An arginine on a helix of the Desulfovibrio phage tail protein marks the binding site: the starting nanobody meets it with an aspartate from CDR1 and a tyrosine from CDR2. All structures and binding outcomes described here are computed predictions, and none comes from an experiment.

Target: MSKQYMQISLAQIEAIARDFAATQKDIEAAARRAVSKTSRWCGGLLVRMVARETGIQQKTLRPRLRIYTRGNHMTARVFFGASAIPLAGLNPRQTATGVVAGKVERRRAFIANNKADERQVYRRVSRERQPLAIQFAHIDKEVDFAVLNEVLPLLESRFYRIFEQELRWETRKK

Starting nanobody: QVQLQESGGGLVQAGGSLRLSCAASGSLDKFDAVGWYRQAPGKQREFVAISSPYSTRYAGSVKGRFTISRDNAKNTVYLQMNSLEPEDTAVYYCNVYDFDGSYWGQGTQVTVSA

Backbone model:
Amino acid sequence: MSKQYMQISLAQIEAIARDFAATQKDIEAAARRAVSKTSRWCGGLLVRMVARETGIQQKTLRPRLRIYTRGNHMTARVFFGASAIPLAGLNPRQTATGVVAGKVERRRAFIANNKADERQVYRRVSRERQPLAIQFAHIDKEVDFAVLNEVLPLLESRFYRIFEQELRWETRKK
Amino acid sequence: QVQLQESGGGLVQAGGSLRLSCAASGSLDKFDAVGWYRQAPGKQREFVAISSPYSTRYAGSVKGRFTISRDNAKNTVYLQMNSLEPEDTAVYYCNVYDFDGSYWGQGTQVTVSA
């Protein structure tokens, strides 16, 4: 899992604001809202892209998204948990050769209940009946891909466009 | 909705240049950004370049060699590719972004021989 971020350019903020009769207070209000709106957009896009790449439903993925706003409201962090997902939670189907869940196929896997009578997807580690291995879908590569190739390329342009829209709103009728 | 059509791909030797074009069926001015992506055989589609009124960004592997530009009067996006390497071999896609999503072209093949 890689850490990526963007810093807001003060020079770019000032360049955009030059076309408006904006006070410093207007600029700060617009920037705060733009950070918030951009972070929500970023999270939404990330969920959609990971869903597309993995075949996993957005409702299963969305709980892994966390958005944190820092105290000054000029920063936000978008976190997406990339830990593996048990196949049992991905509507698994038993087939003649194994188990299929979304885009994931596990040959020689089988669906069975655990001791708590909860459905699980197992696979034998060897020819012996035990031990059994719970089967997972790994999503870390799809998350990294979506961040590097879908979210980050758009993040800067999206923020500055939203900032300009918010600044236009703040400066109307002035 | 907008339709995008790429052109200008082809076979070129390493060290050569190509200029890709992407004609849009409507105005490019309404979109947040325009961009180029590429997909090599057996690999995931990867970012190449993006341009907006506020900034231009390139993938590290192409920075200094590729230049994105556009002509809004012709509703066309360009990718000037210089100092081409065999690793640049891929299908190149242009795209545009608006608030609600993205629109993609059909792609054009670029092949760089050693």

Numbering runs sequentially along each chain, without an antibody scheme, making that arginine Arg161. Each variant edits the working design, the best nanobody so far.

## Phe99→Gly

When Phe99→Gly is introduced in CDR3, the predicted complex is tighter. The backbone at binder positions 98 and 99 gives up its hydrogen bonds to target Arg158, but binder Tyr97 gains target Trp41, and the Phe31 backbone bonds to target Arg161. Glycine may let the loop settle differently. The edit is kept.

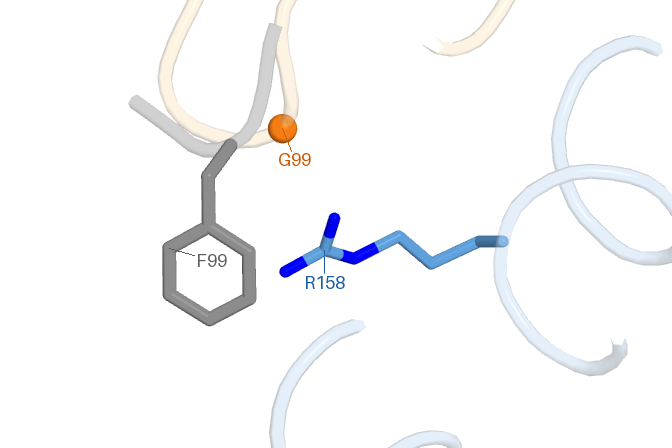
Phe99→Gly near target Arg158, with the old side chain gray, the new one orange and target residues blue. Here and below, any dashes link polar atoms that lie close in one sampled model; a bond that most other predictions lack is treated as absent in the text.

## Phe31→Asp and Pro53→Val

This variant carries Phe31→Asp in CDR1 and Pro53→Val in CDR2; predicted affinity falls below the working design's. Position 31 loses its backbone bond to target Arg161, and Val53 only grazes target Gln12. Neighboring polar contacts also shift, and neither edit can be blamed alone.

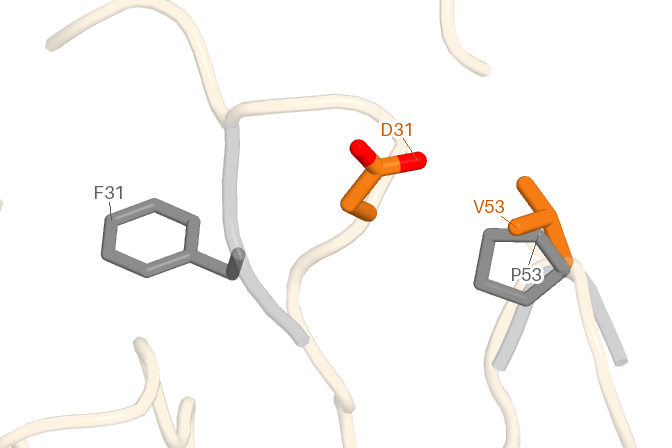
Phe31→Asp and Pro53→Val, with the earlier binder laid onto the new pose.

## Ser52→Asn

For the binder carrying Ser52→Asn in CDR2, modelled association is disfavored. Asparagine stays against target Ser157 and adds a hydrogen bond to Glu156, so the contacts do not explain the decline.

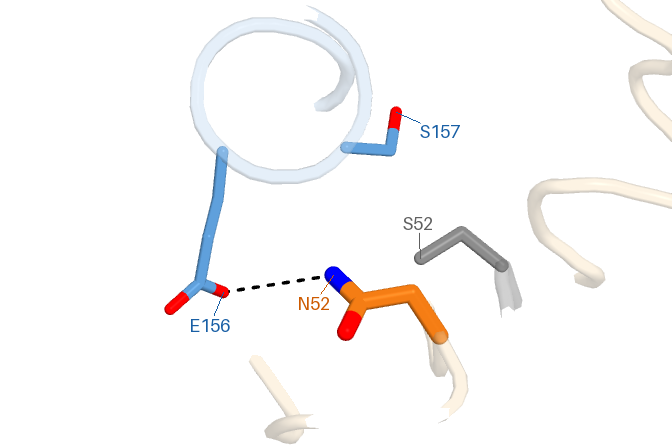
Ser52→Asn beside target Glu156 and Ser157.

## Ala33→Pro and Tyr54→Arg

When Ala33→Pro in CDR1 and Tyr54→Arg in CDR2 are introduced, the predicted complex is far weaker, with no reliable placement. Tyr54 normally lies against target Ile16, Tyr160 and Arg161 and hydrogen-bonds to Glu164. Arginine may be repelled by Arg161, or proline may distort CDR1.

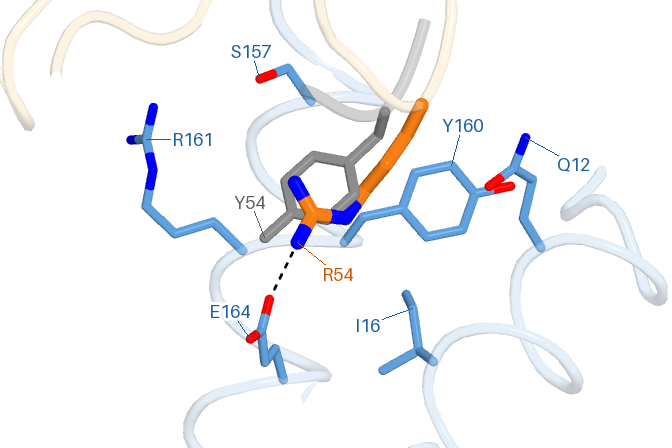
Tyr54→Arg among target Ile16, Tyr160, Arg161 and Glu164.

## Tyr97→Arg

With Tyr97→Arg in CDR3, predicted affinity roughly matches the working design's. Arginine trades tyrosine's hydrogen bond and packing with target Trp41 for a salt bridge to Glu150, still touching Leu154. Binder Asp32 loses its bridge to target Arg158. Gains and losses appear to cancel, and tyrosine stays.

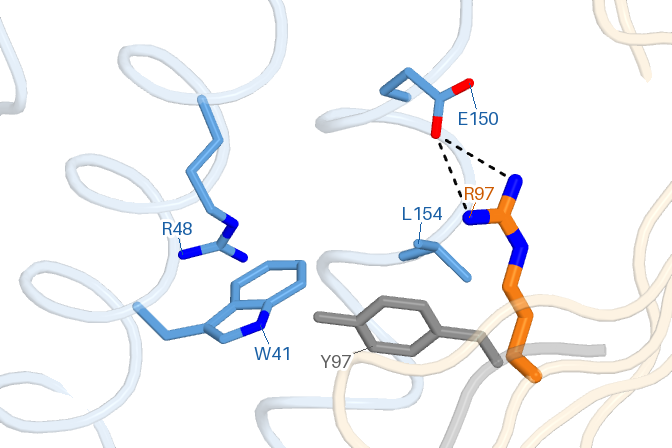
Tyr97→Arg near target Trp41, Glu150 and Leu154.

## Tyr54→Leu

For the binder carrying Tyr54→Leu, computed association is strongly disfavored. Leucine still meets target Ile16 and Tyr160 and picks up Gln12, but loses the Arg161 contact and the Glu164 hydrogen bond. Hydrophobicity alone seems a poor substitute for a flat ring tipped with a hydroxyl.

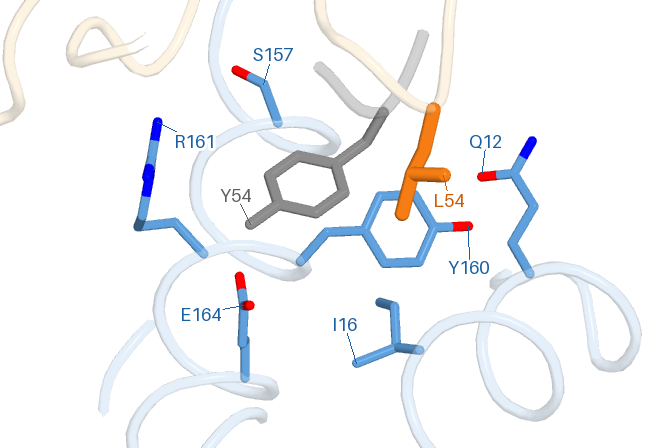
Tyr54→Leu among target Gln12, Ile16, Tyr160, Arg161 and Glu164.

## Phe31→Tyr and Tyr97→Arg

When Phe31→Tyr and Tyr97→Arg are introduced together, predicted binding is about the same. Position 31 keeps its backbone bond to target Arg161, and Arg97 again exchanges target Trp41 for Glu150. The pair is not adopted.

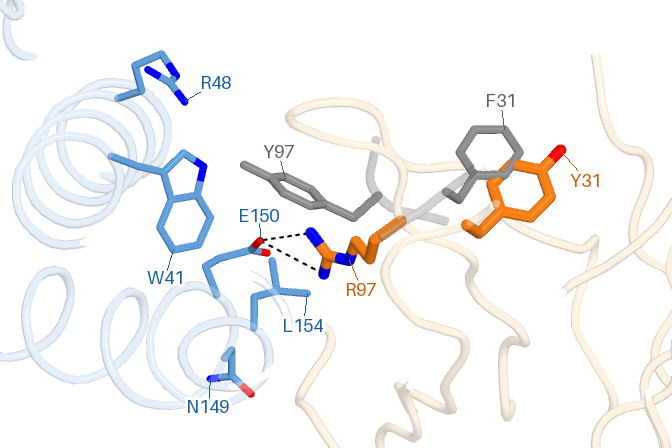
Tyr97→Arg and Phe31→Tyr, with target Trp41, Glu150 and Leu154.

## Asp29→Tyr

This variant places Asp29→Tyr in CDR1; predicted affinity is essentially unchanged. Aspartate only brushes target Arg161 and tyrosine finds no lasting partner, which suggests a peripheral position. Asp29 stays.

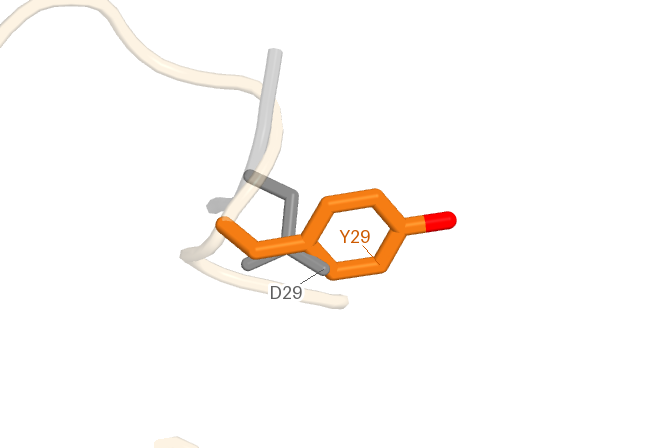
Asp29→Tyr, with no target residue close enough to draw.

## Tyr54→Asp

For the binder carrying Tyr54→Asp, modelled association is strongly disfavored, and no dependable pose emerges. A short, charged side chain probably cannot cover target Ile16 and Tyr160, and may be unwelcome near Glu164.

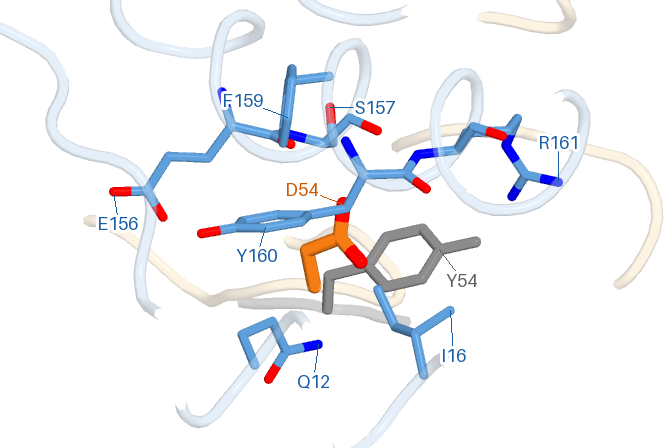
Tyr54→Asp laid onto the earlier pose, near target Ile16, Tyr160 and Arg161.

## Ser55→Asp

When Ser55→Asp is introduced in CDR2, the predicted complex is weaker. A hydrogen bond to target Glu156 gives way to neighboring negative charges, a likely source of repulsion. Binder Gln44 also loses its bond to target Glu53.

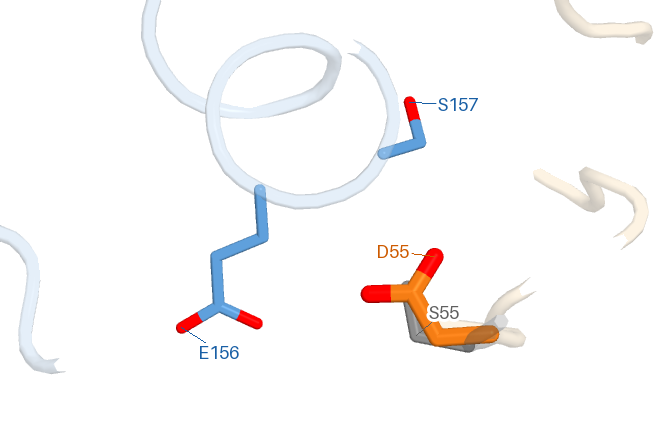
Ser55→Asp beside target Glu156 and Ser157.

## Ala33→Tyr

With Ala33→Tyr, predicted affinity drops sharply, and the binder cannot be placed with confidence. Alanine sits lightly against target Leu154 and Ser157, where there is probably no room for a ring.

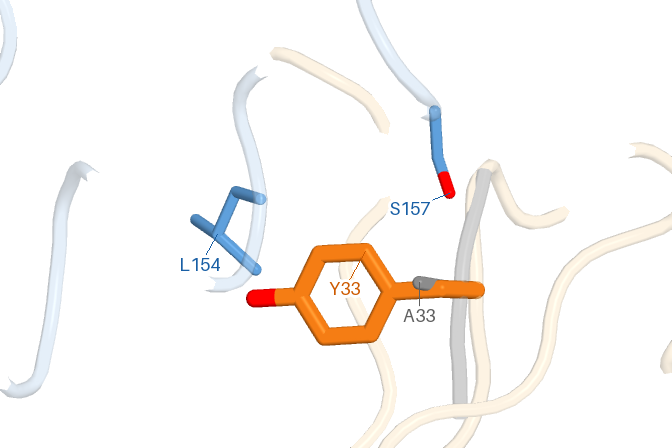
Ala33→Tyr beside target Leu154 and Ser157.

## Asp29→Glu

For the binder carrying Asp29→Glu, computed association is on par with the working design. The longer acid skims target Arg161 just as the shorter does, and is not adopted.

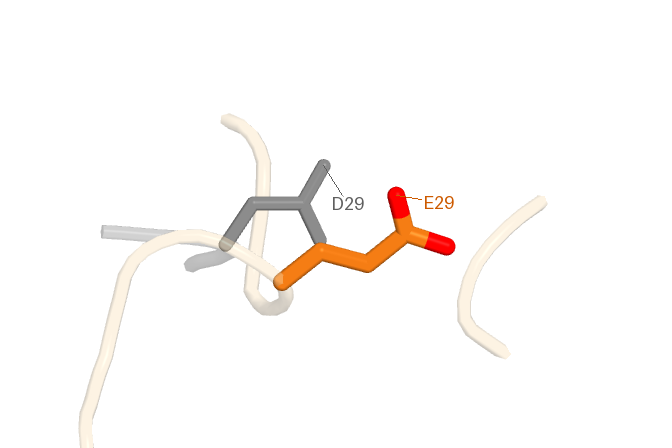
Asp29→Glu, with no target residue within drawing distance.

## Phe31→Tyr and Arg57→Tyr

When Phe31→Tyr and the CDR2 edit Arg57→Tyr are introduced, the predicted complex is tighter. Arginine rests on target Pro153, whereas Tyr57 also covers Leu152. Tyr31 keeps the backbone bond to target Arg161. Elsewhere, binder Tyr54 reaches target Gln12, and binder Tyr37 loses its bond to target Asn149. Broader nonpolar contact at position 57 is a plausible cause, though that edit is never tested alone. Both are kept.

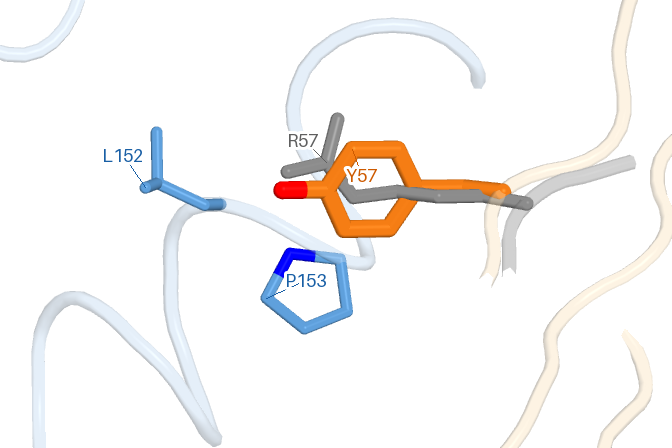
Arg57→Tyr beside target Leu152 and Pro153.

## Tyr54→Lys and Tyr97→Trp

This variant combines Tyr54→Lys and Tyr97→Trp; predicted affinity falls steeply, leaving no trustworthy pose. The result fits the other replacements of Tyr54, but a larger ring beside target Trp41 may also contribute.

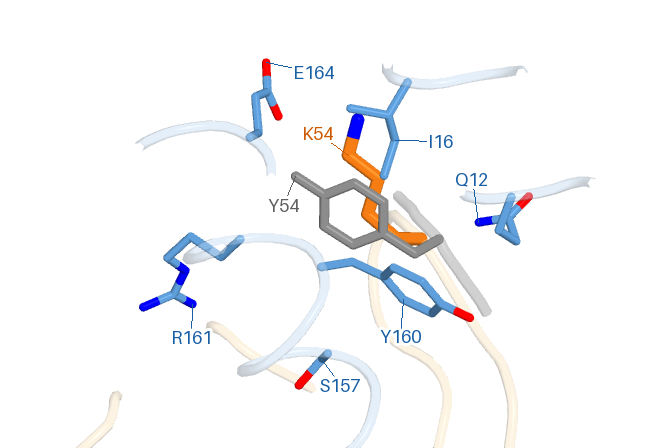
Tyr54→Lys among target Ile16, Tyr160, Arg161 and Glu164.

## Ser55→Ala and Tyr97→Asn

For the binder carrying Ser55→Ala and Tyr97→Asn, modelled association is disfavored. Alanine touches target Glu156 without a hydrogen bond, and asparagine retains target Leu154 but loses Trp41. Either loss may matter, and a new bond from the binder's Gly99 backbone to Trp41 apparently does not compensate.

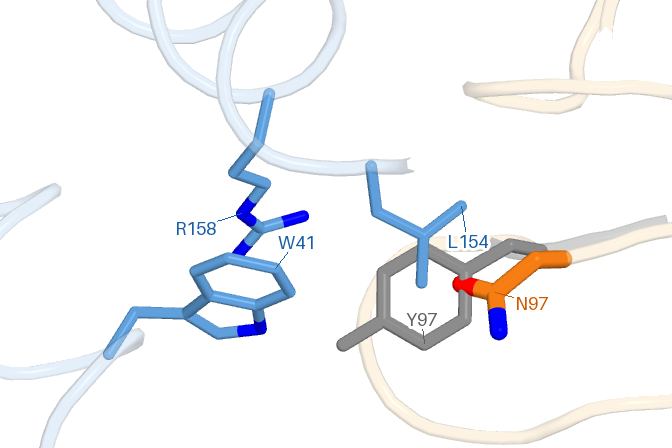
Tyr97→Asn near target Trp41, Leu154 and Arg158.

## Tyr31→Gln and Gly99→Arg

When Tyr31→Gln and Gly99→Arg are introduced, the predicted complex is far weaker. Gln31 preserves the backbone bond to target Arg161, while Arg99 brings positive charge to the fringe of target Arg158 and Arg161. Binder Asp32 loses its salt bridge to the former and its packing against the latter. Electrostatic interference is plausible, but the edits cannot be separated.

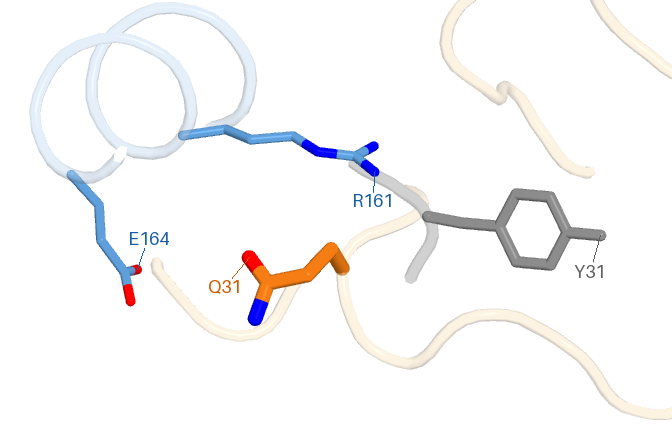
Tyr31→Gln near target Arg161 and Glu164.

## Ile50→Tyr

With Ile50→Tyr in CDR2, predicted affinity rises above the working design's. Both side chains lie against target Pro153 and Leu154, but the ring may cover them more fully. Binder Asp32 gains a backbone bond to target Ser157, and binder Tyr37 regains target Asn149, although some packing by binder Asp32 and Ser52 is lost. The edit is kept.

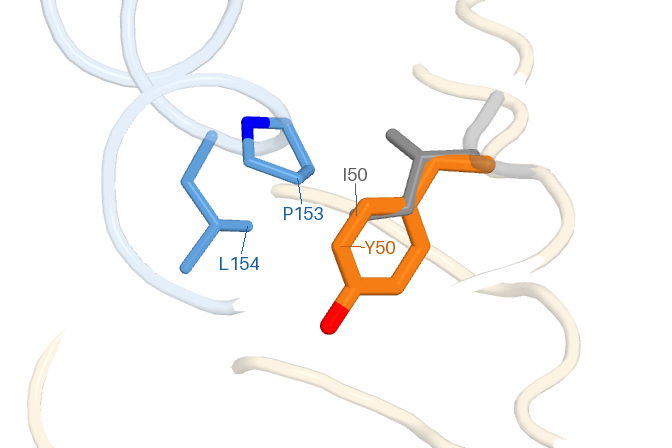
Ile50→Tyr against target Pro153 and Leu154.

## What the target wants

The best design carries Phe31→Tyr, Ile50→Tyr, Arg57→Tyr and Phe99→Gly. It is predicted to bind far better than the start, with a confidently modelled interface.

Final nanobody: QVQLQESGGGLVQAGGSLRLSCAASGSLDKYDAVGWYRQAPGKQREFVAYSSPYSTYYAGSVKGRFTISRDNAKNTVYLQMNSLEPEDTAVYYCNVYDGDGSYWGQGTQVTVSA

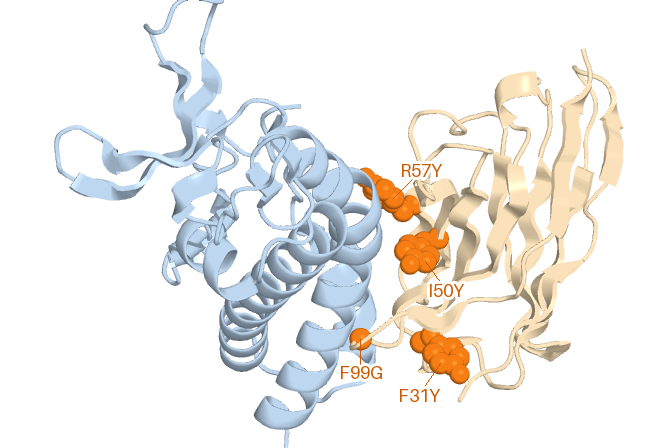
The final complex, with the target pale blue, the binder pale orange and side chains that differ from the start as orange spheres.

The predictions favor tyrosines laid over the target's helices. Binder Tyr54 is the clearest case, covering target Ile16, Tyr160 and Arg161 while bonding to Glu164; every variant replacing it fares far worse. Tyrosines at binder positions 50 and 57 suit the target's nonpolar stretch from Leu152 to Leu154. Position 97 accepts either tyrosine, facing target Trp41, or arginine, facing Glu150.

Around these, the models prefer small binder residues: alanine at 33, glycine at 99, and serine at 52 and 55, the last bonding to target Glu156. Position 31 bonds through its backbone and appears to accept phenylalanine or tyrosine, while position 29 tolerates both replacements tried. Binder Asp32 pairs with target Arg158 and Arg161, and framework Tyr37, Gln44 and Phe47 hold the target region around Phe145 and Asn149, though no edit tests them.

The predictions argue against losing the ring at 54, adding bulk at 33, placing an acid at 55 and, less certainly, bringing positive charge near the target's arginines.